Mutating a nanobody against a glyoxalase-like protein

The target is a glyoxalase-like domain-containing protein from Streptomycetaceae, possibly one domain of a longer chain. Structures and effects on binding are all computed, by modelling and judging each interface, and none is measured.

Target: MLRIEAVDPSRISRFWTLLHVDTPMQVSLAKVPAMWIVVQPLIRSVEDEASFLVTQGAEVVGEFEHGLLMRDPEGNPFYLEPNPDLHLLDDGPADLEP

Starting nanobody: QVQLVESGGGLVQAGDSLRLSCAASGLTSSIANMGWFRQAPGREREFVASILVKVNAGYGTDSVKGRFAISRDNAKNTMYLQMNSLKPEDTAVYYCAAKGPGRSFRDYDYWGQGTQVTVSS

Co-folded model of the target and the binder:
């Protein structure tokens, strides 16, 4: 998924619509233009996926409200965010005790 | 059931260093992530730094980047926050937090009582 931060979201949304591509895009208002790759884990939580990716040469750059900012082994940035369709345990560590 | 106990807070001068500790006890094998938060009077609690427990990989917010370092001793279940070049703006109650598996991002389950850090000019 592409996240596009735009000074004029309506104008940028219309521009990208001209490409007729199947790439999912989110356009949001921001003070500074940017474009990000957003990855949502298919089978793990954000923290578990980030931990695995670090073993594979990724770096965690920062924690944000929606997830983690990561770099791949060559330093290319991407967001790692929760998958809204992934059902994880909701009953926290306190419910893990017998 | 995880208990978190902070220590190492105090009154210091601007430019000084402090090291905070957070000792975890109880069902500590259930901890997926740990972090430090802070709250100044009249302000909302804000994120400072966090660590991925399984790979001991730490990161922090931009305002403390380069001045604070987070680390964890997995054998002792203790997390540390090394705070260098302290500024009056760093004055706050500092909280240790932890979250278990299966929790949403930034959904912390366990909190310490807090430790006061006061930085005078």
């Amino acid at each position: 998924m592409l996240r596009i931060e735009a000074v004029d979201p309506s104008r940028i949304s219309r521009f990208w619509t001209l490409l007729h591509v199947d790439t999912p895009m989110q356009v949001s208002l921001a003070k500074v233009p940017a474009m990000w790759i957003v990855v949502q884990p298919l089978i793990r939580s954000v923290e578990d996926e980030a931990s695995f990716l670090v073993t594979q040469g990724a770096e965690v750059v920062g924690e944000f409200e929606h997830g983690l900012l990561m770099r791949d082994p060559e330093g290319n940035p991407f967001y790692l965010e929760p998958n809204p369709d992934l059902h994880l345990l909701d009953d926290g560590p306190a419910d893990l005790e017998p | 059931q995880v208990q978190l106990v902070e220590s190492g807070g105090g009154l210091v001068q601007a430019g000084d260093s402090l090291r905070l500790s957070c000792a975890a006890s109880g069902l500590t094998s259930s901890i997926a992530n740990m972090g430090w938060f802070r709250q100044a009077p009249g302000r909302e609690r804000e994120f400072v730094a966090s660590i991925l427990v399984k790979v001991n990989a730490g990161y922090g917010t931009d305002s403390v980047k380069g001045r604070f370092a987070i680390s964890r001793d997995n054998a002792k279940n203790t997390m540390y926050l090394q705070m260098n070049s302290l500024k009056p703006e760093d004055t706050a109650v500092y909280y240790c937090a932890a979250k278990g598996p299966g929790r949403s991002f930034r959904d912390y389950d366990y909190w310490g009582q807090g430790t006061q850090v006061t930085v005078s000019s």

Numbering runs sequentially along each chain, with no antibody scheme. The starting nanobody sits across a target helix and the neighboring strands. Its N33 and K99 meet target E47, K99 through a salt bridge. In CDR2, L52 and V55 lie along the helix, K54 pairs with target D48, and Y59 covers the strand from target V60 to E63. Framework F47 also touches target E63, while F105 of CDR3 fits between helix and strands. Each mutant is made from the best design so far, called the template, and mutated residues are always the nanobody's.

1. G102->Y and Y108->K alter CDR3, where G102 grazes target L88 and L89, and Y108 grazes target E63. Set against the template, the mutant is predicted to bind less well. No reliable pose emerges. A ring may be too bulky at 102, or lysine a poor substitute at 108.

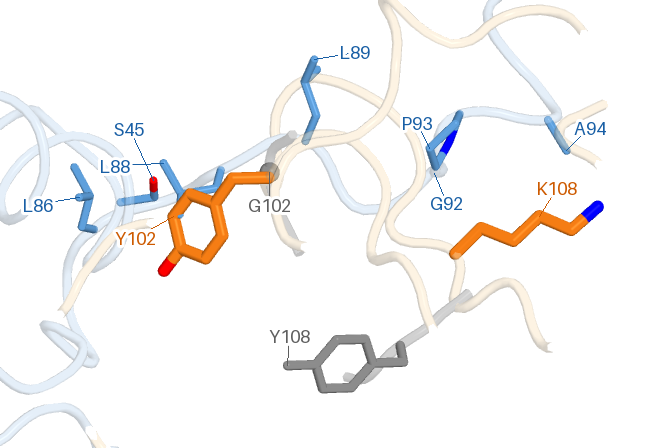
G102->Y and Y108->K on the template's pose near target L88 and L89, with old side chains gray, new ones orange and target residues blue. Only one of the repeated predictions is pictured each time, with dashes for its possible hydrogen bonds; the discussion ignores those that don't recur across predictions.

2. S50->V replaces a CDR2 serine lightly touching target E63, and F105->Y changes the ring lying against target V46, E47, E63, E65 through L68, and P82. Binding probably deteriorates. The model cannot place the mutant with confidence. An added hydroxyl may fit poorly in the partly hydrophobic site around 105, though the valine could also be responsible.

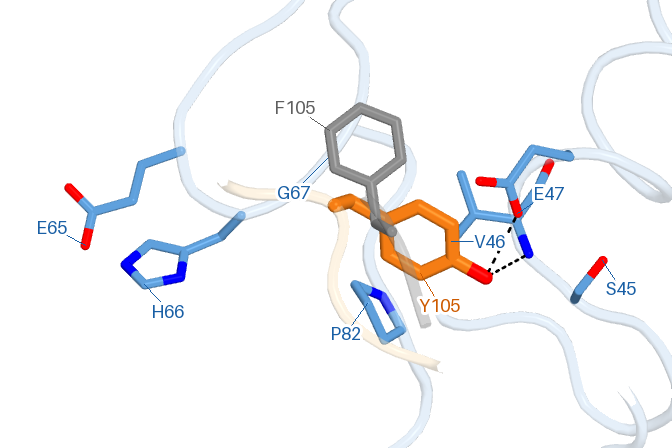
F105->Y with target V46, E47, H66 and P82.

3. V55->N changes a CDR2 residue resting on target S51 and V54, and G102->F changes the glycine near target L88 and L89. The mutant is predicted to lose affinity, and its pose is uncertain. Asparagine would give up hydrophobic packing on the helix, and a second setback involving a ring at 102 suggests limited room there.

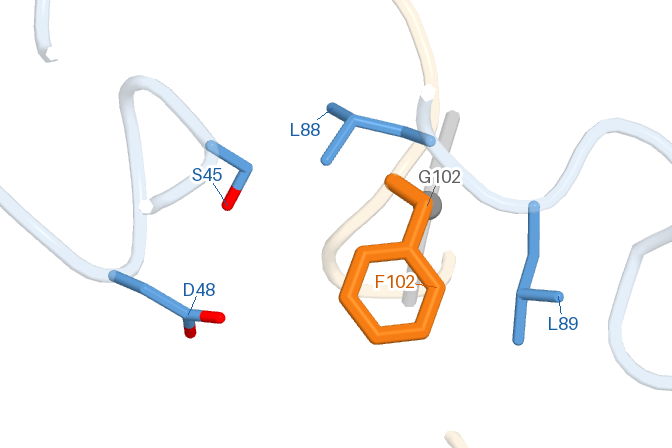
G102->F on the template's pose, near target S45, D48, L88 and L89.

4. G102->S alters the same glycine, and R106->S shortens a side chain lying against target E65. Complex formation seems unaffected, and the template stays. The pose shifts: S102 brushes target S45, E47 and D90, S106 keeps little contact with target E65, and nanobody A32 and A57 reach target E47 and V54, respectively. A small residue appears tolerable at 102, and arginine dispensable at 106.

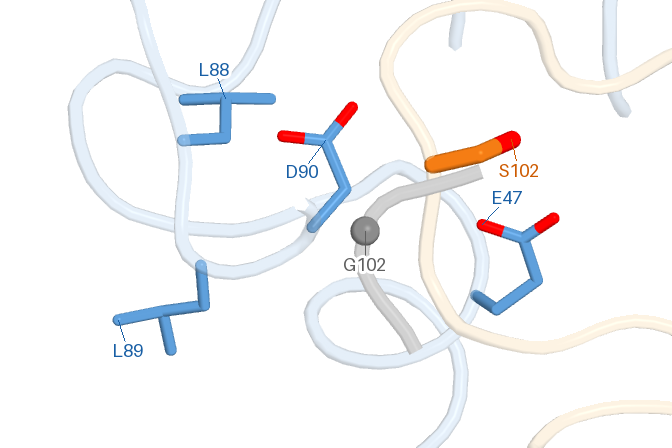
G102->S with target E47, L88, L89 and D90.

5. L27->V, F105->Y and Y108->F change a CDR1 residue with no steady contact, the ring between the target's helix and strands, and the tyrosine near target E63. The mutant is predicted to underperform the template and has no dependable pose. Tyrosine at 105 is again a suspect, but so is the hydroxyl lost at 108.

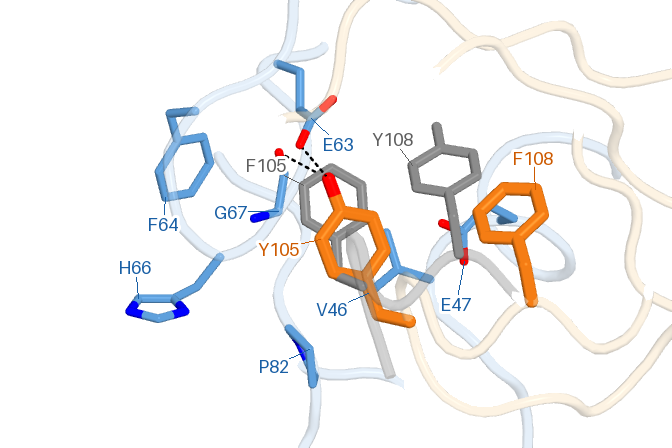
F105->Y and Y108->F with target V46, E47, E63 and P82.

6. N33->I changes the CDR1 residue on target E47, G100->R a glycine with no steady contact, and R106->L the arginine on target E65. Predicted binding is superior, and this mutant becomes the template. I33 and L106 keep their predecessors' partners, while R100 only grazes target E47. In a shifted pose, nanobody Y108 packs against and hydrogen-bonds to target E63, and A32 reaches target E47. Nanobody L52 leaves target E47, and F105 leaves target H66. Hydrophobic side chains may cover the glutamates' carbon stems well, but no single mutation can be credited.

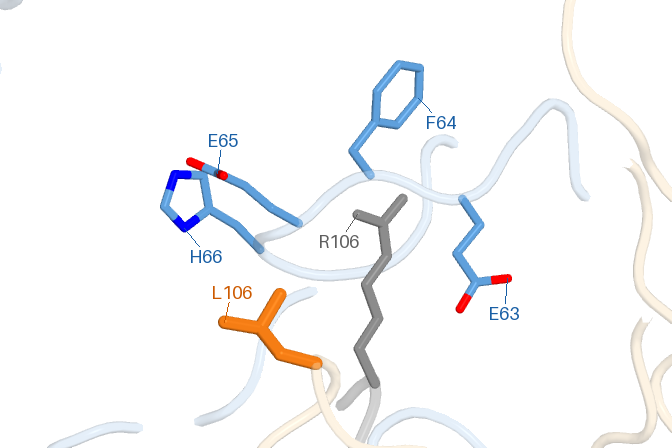
R106->L with target E63, F64, E65 and H66.

7. L106->P replaces the leucine on target E65, and Y108->R the tyrosine bonded to target E63. Binding probably deteriorates sharply, with no credible pose. Proline removes a backbone NH and may distort CDR3, while arginine, despite its complementary charge, may not reproduce the ring's fit.

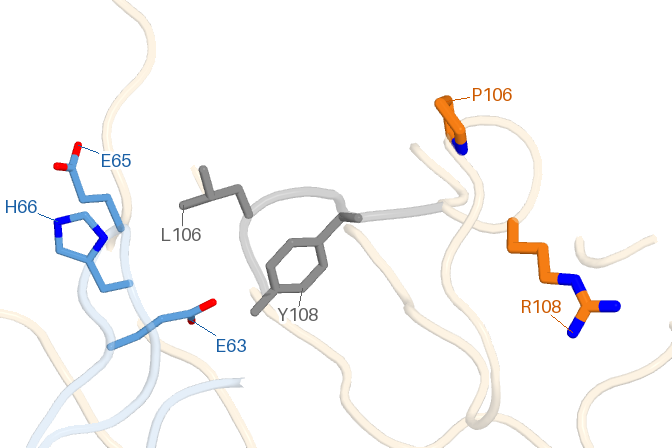
Y108->R and L106->P on the template's pose, with target E63, E65 and H66.

8. Y59->L removes the ring over target V60, G62, E63 and L68, and F105->W enlarges the one against target V46, E47, E63, G67 and L68. The mutant is predicted to lose much of its affinity and finds no settled pose. Tryptophan may overfill its site, although the leucine's share is unknown.

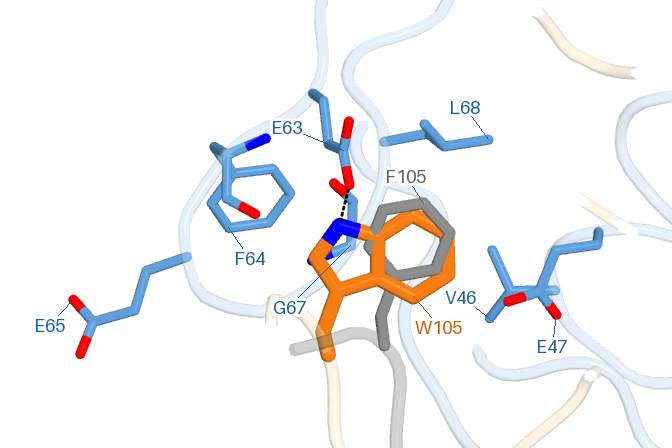
F105->W with target V46, E47, E63, G67 and L68.

9. K99->Y replaces the CDR3 lysine salt-bridged to target E47, and L106->N the leucine on target E65. Relative to the template, the pair seems to disfavor complex formation strongly. The pose is unresolved. Losing the charge pair is a plausible cause, since serine showed that a polar residue at 106 can be tolerated.

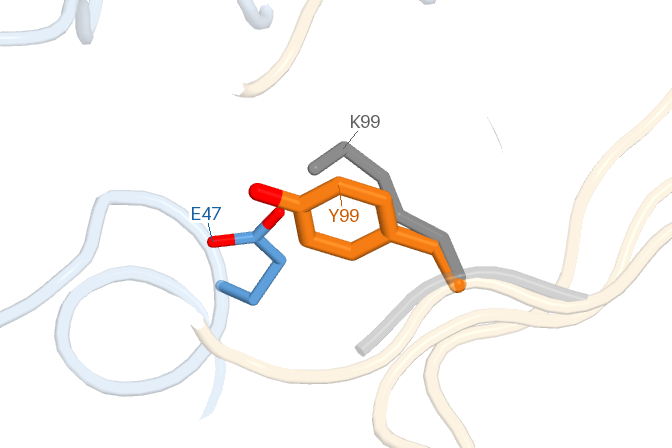
K99->Y on the template's pose, beside target E47.

10. Y59->I changes the tyrosine over the target's strand, and P101->N a CDR3 proline just touching target S45, E47 and D48. The mutant is predicted to outperform the template and takes its place. N101 hydrogen-bonds to target S45 and D48, while I59 covers target V60, G62 and E63 but misses L68. Nanobody G60 forms a backbone-to-backbone hydrogen bond with target V60, and L52 and A57 pack on target E47 and V54, respectively. Nanobody F47 leaves target E63, and K99 loses its packing on target E47. The new hydrogen bonds may explain the gain, but the mutations are not tested separately.

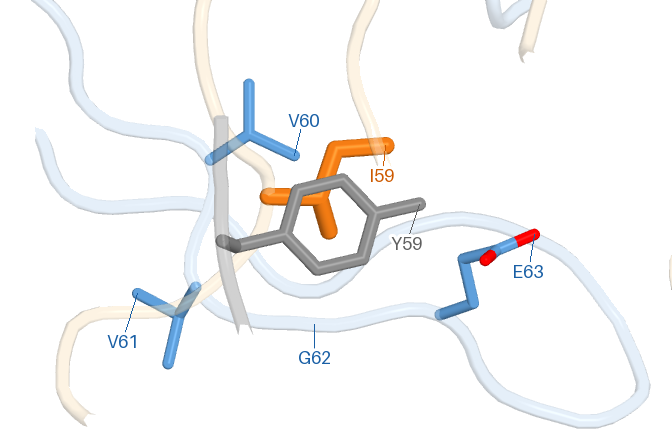
Y59->I with target V60 through E63, the earlier binder laid onto the mutant's pose.

11. A57->Q lengthens a CDR2 residue on target V54, and F105->Y alters the ring against target V46, E47 and H66 through L68. Compared with the template, predicted binding is inferior. Q57 keeps target V54, adds target E59 and hydrogen-bonds to the backbone of target V60. Y105, however, packs only on target P82, and nanobody L52 leaves target E47. The hydroxyl seems to displace the ring, which would fit both earlier tyrosine mutants at 105.

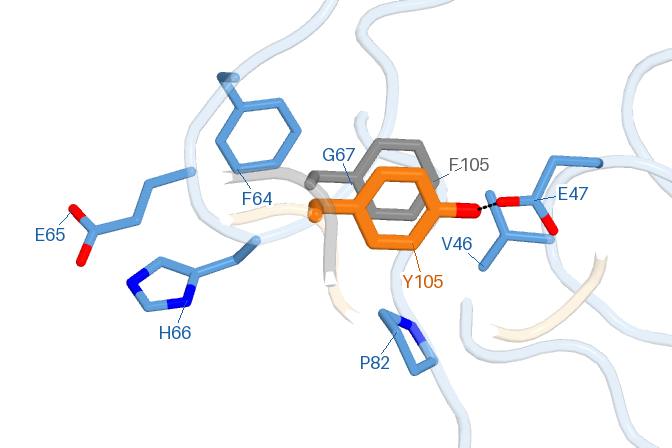
F105->Y with target V46, E47, H66, G67 and P82.

12. L52->Y changes the leucine on target E47, A50 and S51, and K54->L the lysine that touches target S51 and pairs with target D48. Binding probably falls steeply, and no trustworthy pose remains. Tyrosine may crowd the helix, and leucine cannot form the salt bridge.

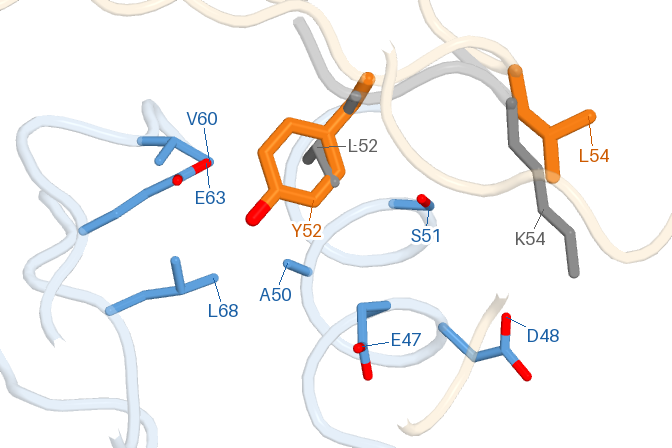
L52->Y and K54->L with target E47, D48, A50 and S51.

13. R100->Y replaces the arginine grazing target E47, and Y108->F removes the hydroxyl from the ring bonded to target E63. A large loss of affinity is predicted, with the pose left uncertain. The missing hydrogen bond could account for it, as could one fewer positive charge near an acidic surface.

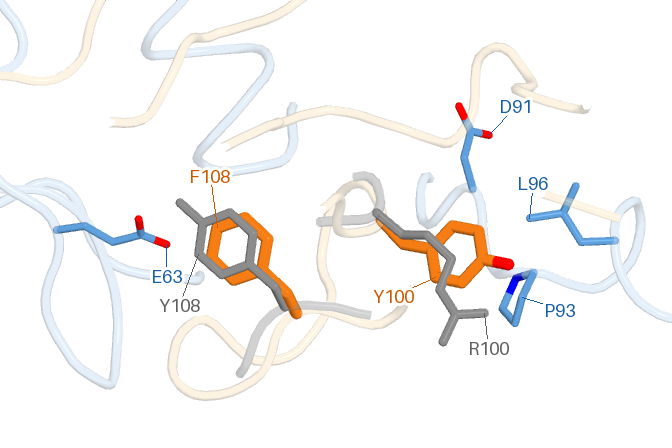
R100->Y and Y108->F with target E63, D91, P93 and L96.

14. A32->V, V55->H and L106->V change residues packed on target E47, on target S51 and V54, and on target E65, respectively. Together they seem to disfavor the complex heavily, and the model offers no firm placement. Larger residues at 32 and 55 may not fit against the helix, but the cause cannot be isolated.

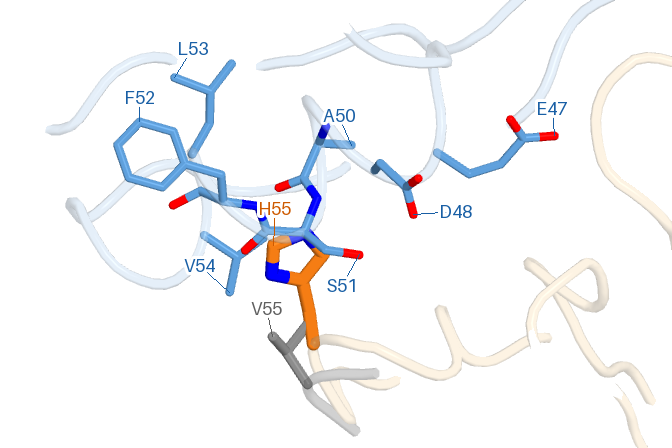
V55->H on the template's pose, near target A50, S51 and V54.

15. I33->P replaces the isoleucine on target E47 and E63, and N101->E the asparagine bonded to target S45 and D48. The mutant is predicted to fall far short of the template and lacks a reliable pose. Glutamate would bring negative charge toward target E47 and D48, and proline may disturb CDR1.

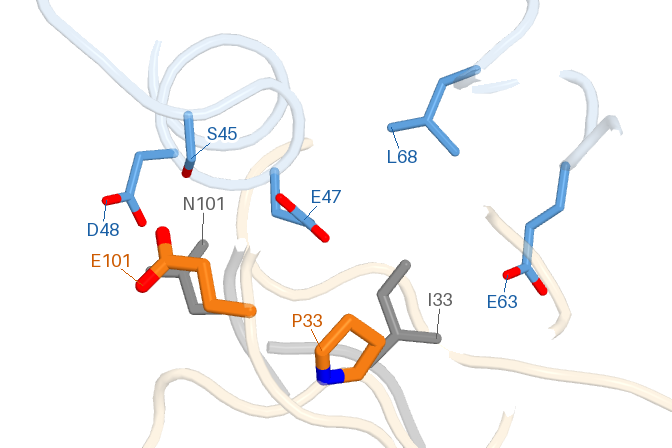
N101->E and I33->P on the template's pose, with target S45, E47, D48 and E63.

16. I59->Y restores the original residue over target V60, G62 and E63, and S104->P changes a CDR3 serine with no steady contact. Predicted binding is superior to the template's, so both mutations are carried forward. Y59 regains target L68 and a hydrogen bond to target E63, and nanobody L52 trades target E47 for V60. Hydrogen bonds from nanobody S50 to target E63 and from nanobody G60 to target V60 disappear. P104 has no steady partner but may stiffen the loop. The result hints that the gain in mutant 10 owed more to N101 than to I59.

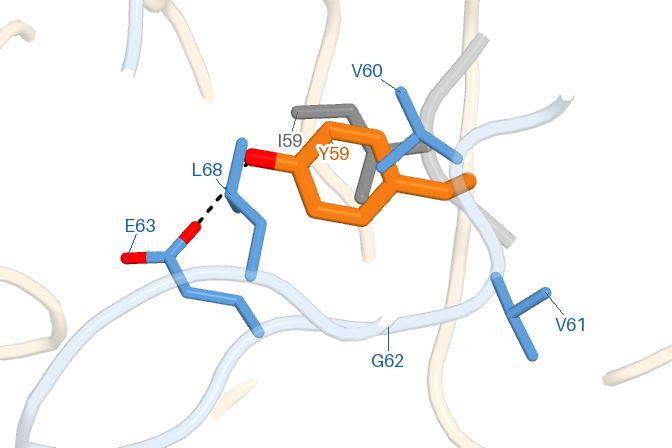
I59->Y with target V60 through E63 and L68.

17. L27->I, A32->S and N101->T change a residue with no steady contact, the alanine on target E47, and the asparagine bonded to target S45 and D48. Binding probably persists unchanged, and the template is kept. I27 stays clear of the target, S32 still packs on target E47, and T101 only brushes target S45, E47, D48 and D90. The asparagine's hydrogen bonds therefore seem dispensable here.

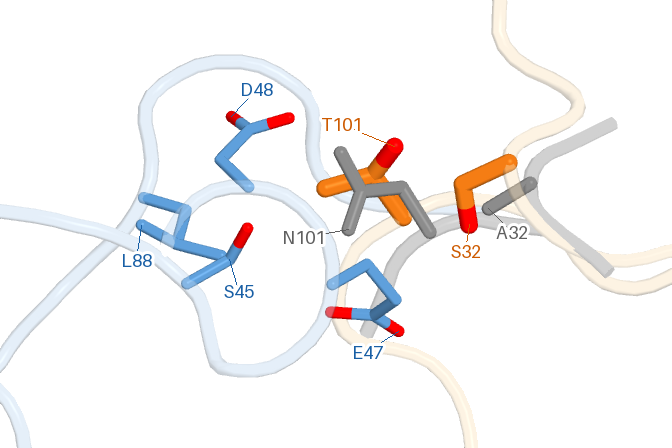
N101->T and A32->S with target S45, E47, D48 and L88.

18. L52->I, A57->Y and N101->L change the leucine on target A50 and V60, the alanine on target V54, and the same asparagine. The mutant is predicted to lose affinity. I52 retains only faint contacts, and L101 packs on target S45 and E47 without hydrogen bonds. Y57 keeps target V54 and adds packing and a hydrogen bond at the backbone-exposed target V60, while nanobody S50 bonds to target E63. Looser packing at 52, or a larger hydrophobic residue at the polar site around 101, may outweigh those additions.

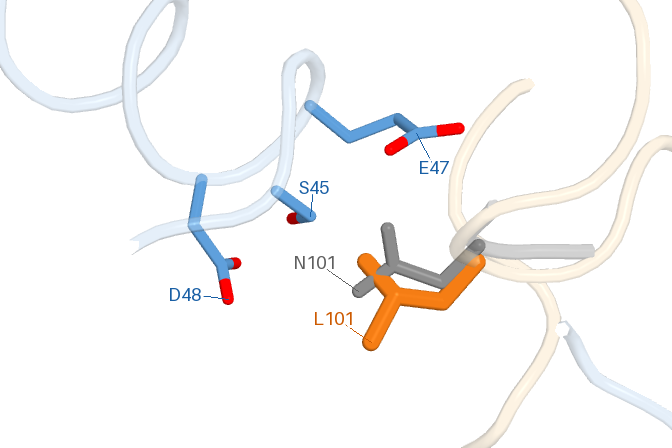
N101->L with target S45, E47 and D48.

19. Y59->R replaces the ring that covers target V60, G62, E63 and L68, and Y110->L a CDR3 residue with no steady contact. The pair seems to disfavor complex formation strongly, leaving no convincing pose. Arginine may suit this partly hydrophobic patch poorly, or Y110 may help support the loop.

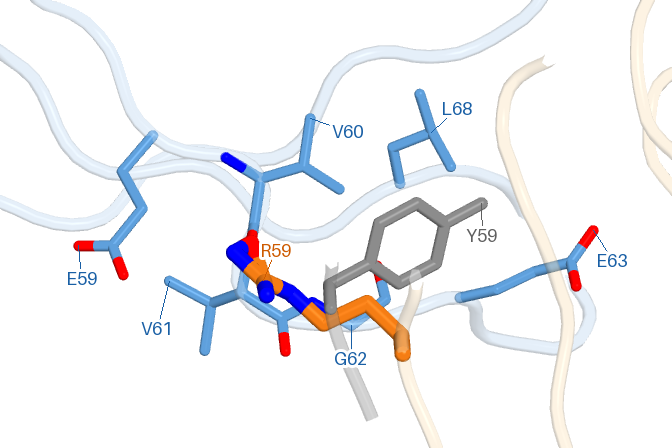
Y59->R with target E59, V60, G62, E63 and L68.

The best design is mutant 16, which carries N33->I, G100->R, P101->N, S104->P and R106->L. It is predicted to bind far better than the start, though its modelled interface is only moderately certain.

Final nanobody: QVQLVESGGGLVQAGDSLRLSCAASGLTSSIAIMGWFRQAPGREREFVASILVKVNAGYGTDSVKGRFAISRDNAKNTMYLQMNSLKPEDTAVYYCAAKRNGRPFLDYDYWGQGTQVTVSS

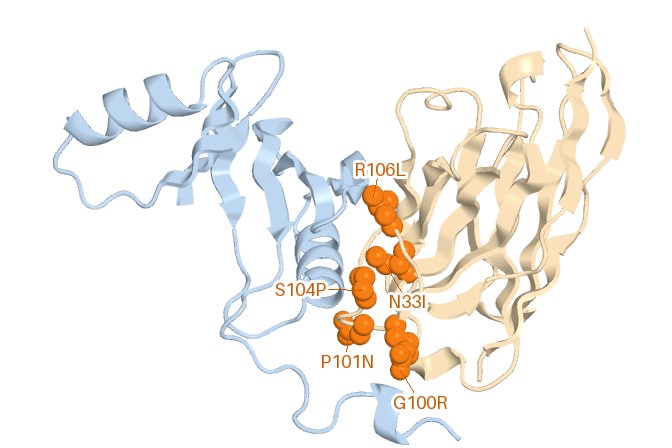
The final complex, with the target pale blue, the nanobody pale orange and side chains that differ from the start as orange spheres.

The predictions favor a binder organized around target E47 and E63, combining polar partners for their carboxylates with packing along their stems. Target E47 takes a salt bridge from nanobody K99, a backbone hydrogen bond from G102, and packing from A32 and I33. Target E63 takes hydrogen bonds from nanobody Y59, Y108 and the L106 backbone. Between them, phenylalanine is preferred at nanobody 105, against target V46 and L68. Along the helix, the favored design has compact hydrophobic residues at nanobody 52, 55 and 57, lysine at 54 for target D48, and a small, neutral polar residue at 101.

The predictions argue against tyrosine or tryptophan at nanobody 105, rings at 102, acid at 101, replacing Y108, and giving up either lysine's salt bridge. Positive charge alone does not appear sufficient, since mutants placing it at 59 or 108 fare poorly. Every mutant combines mutations, so these preferences remain inferences.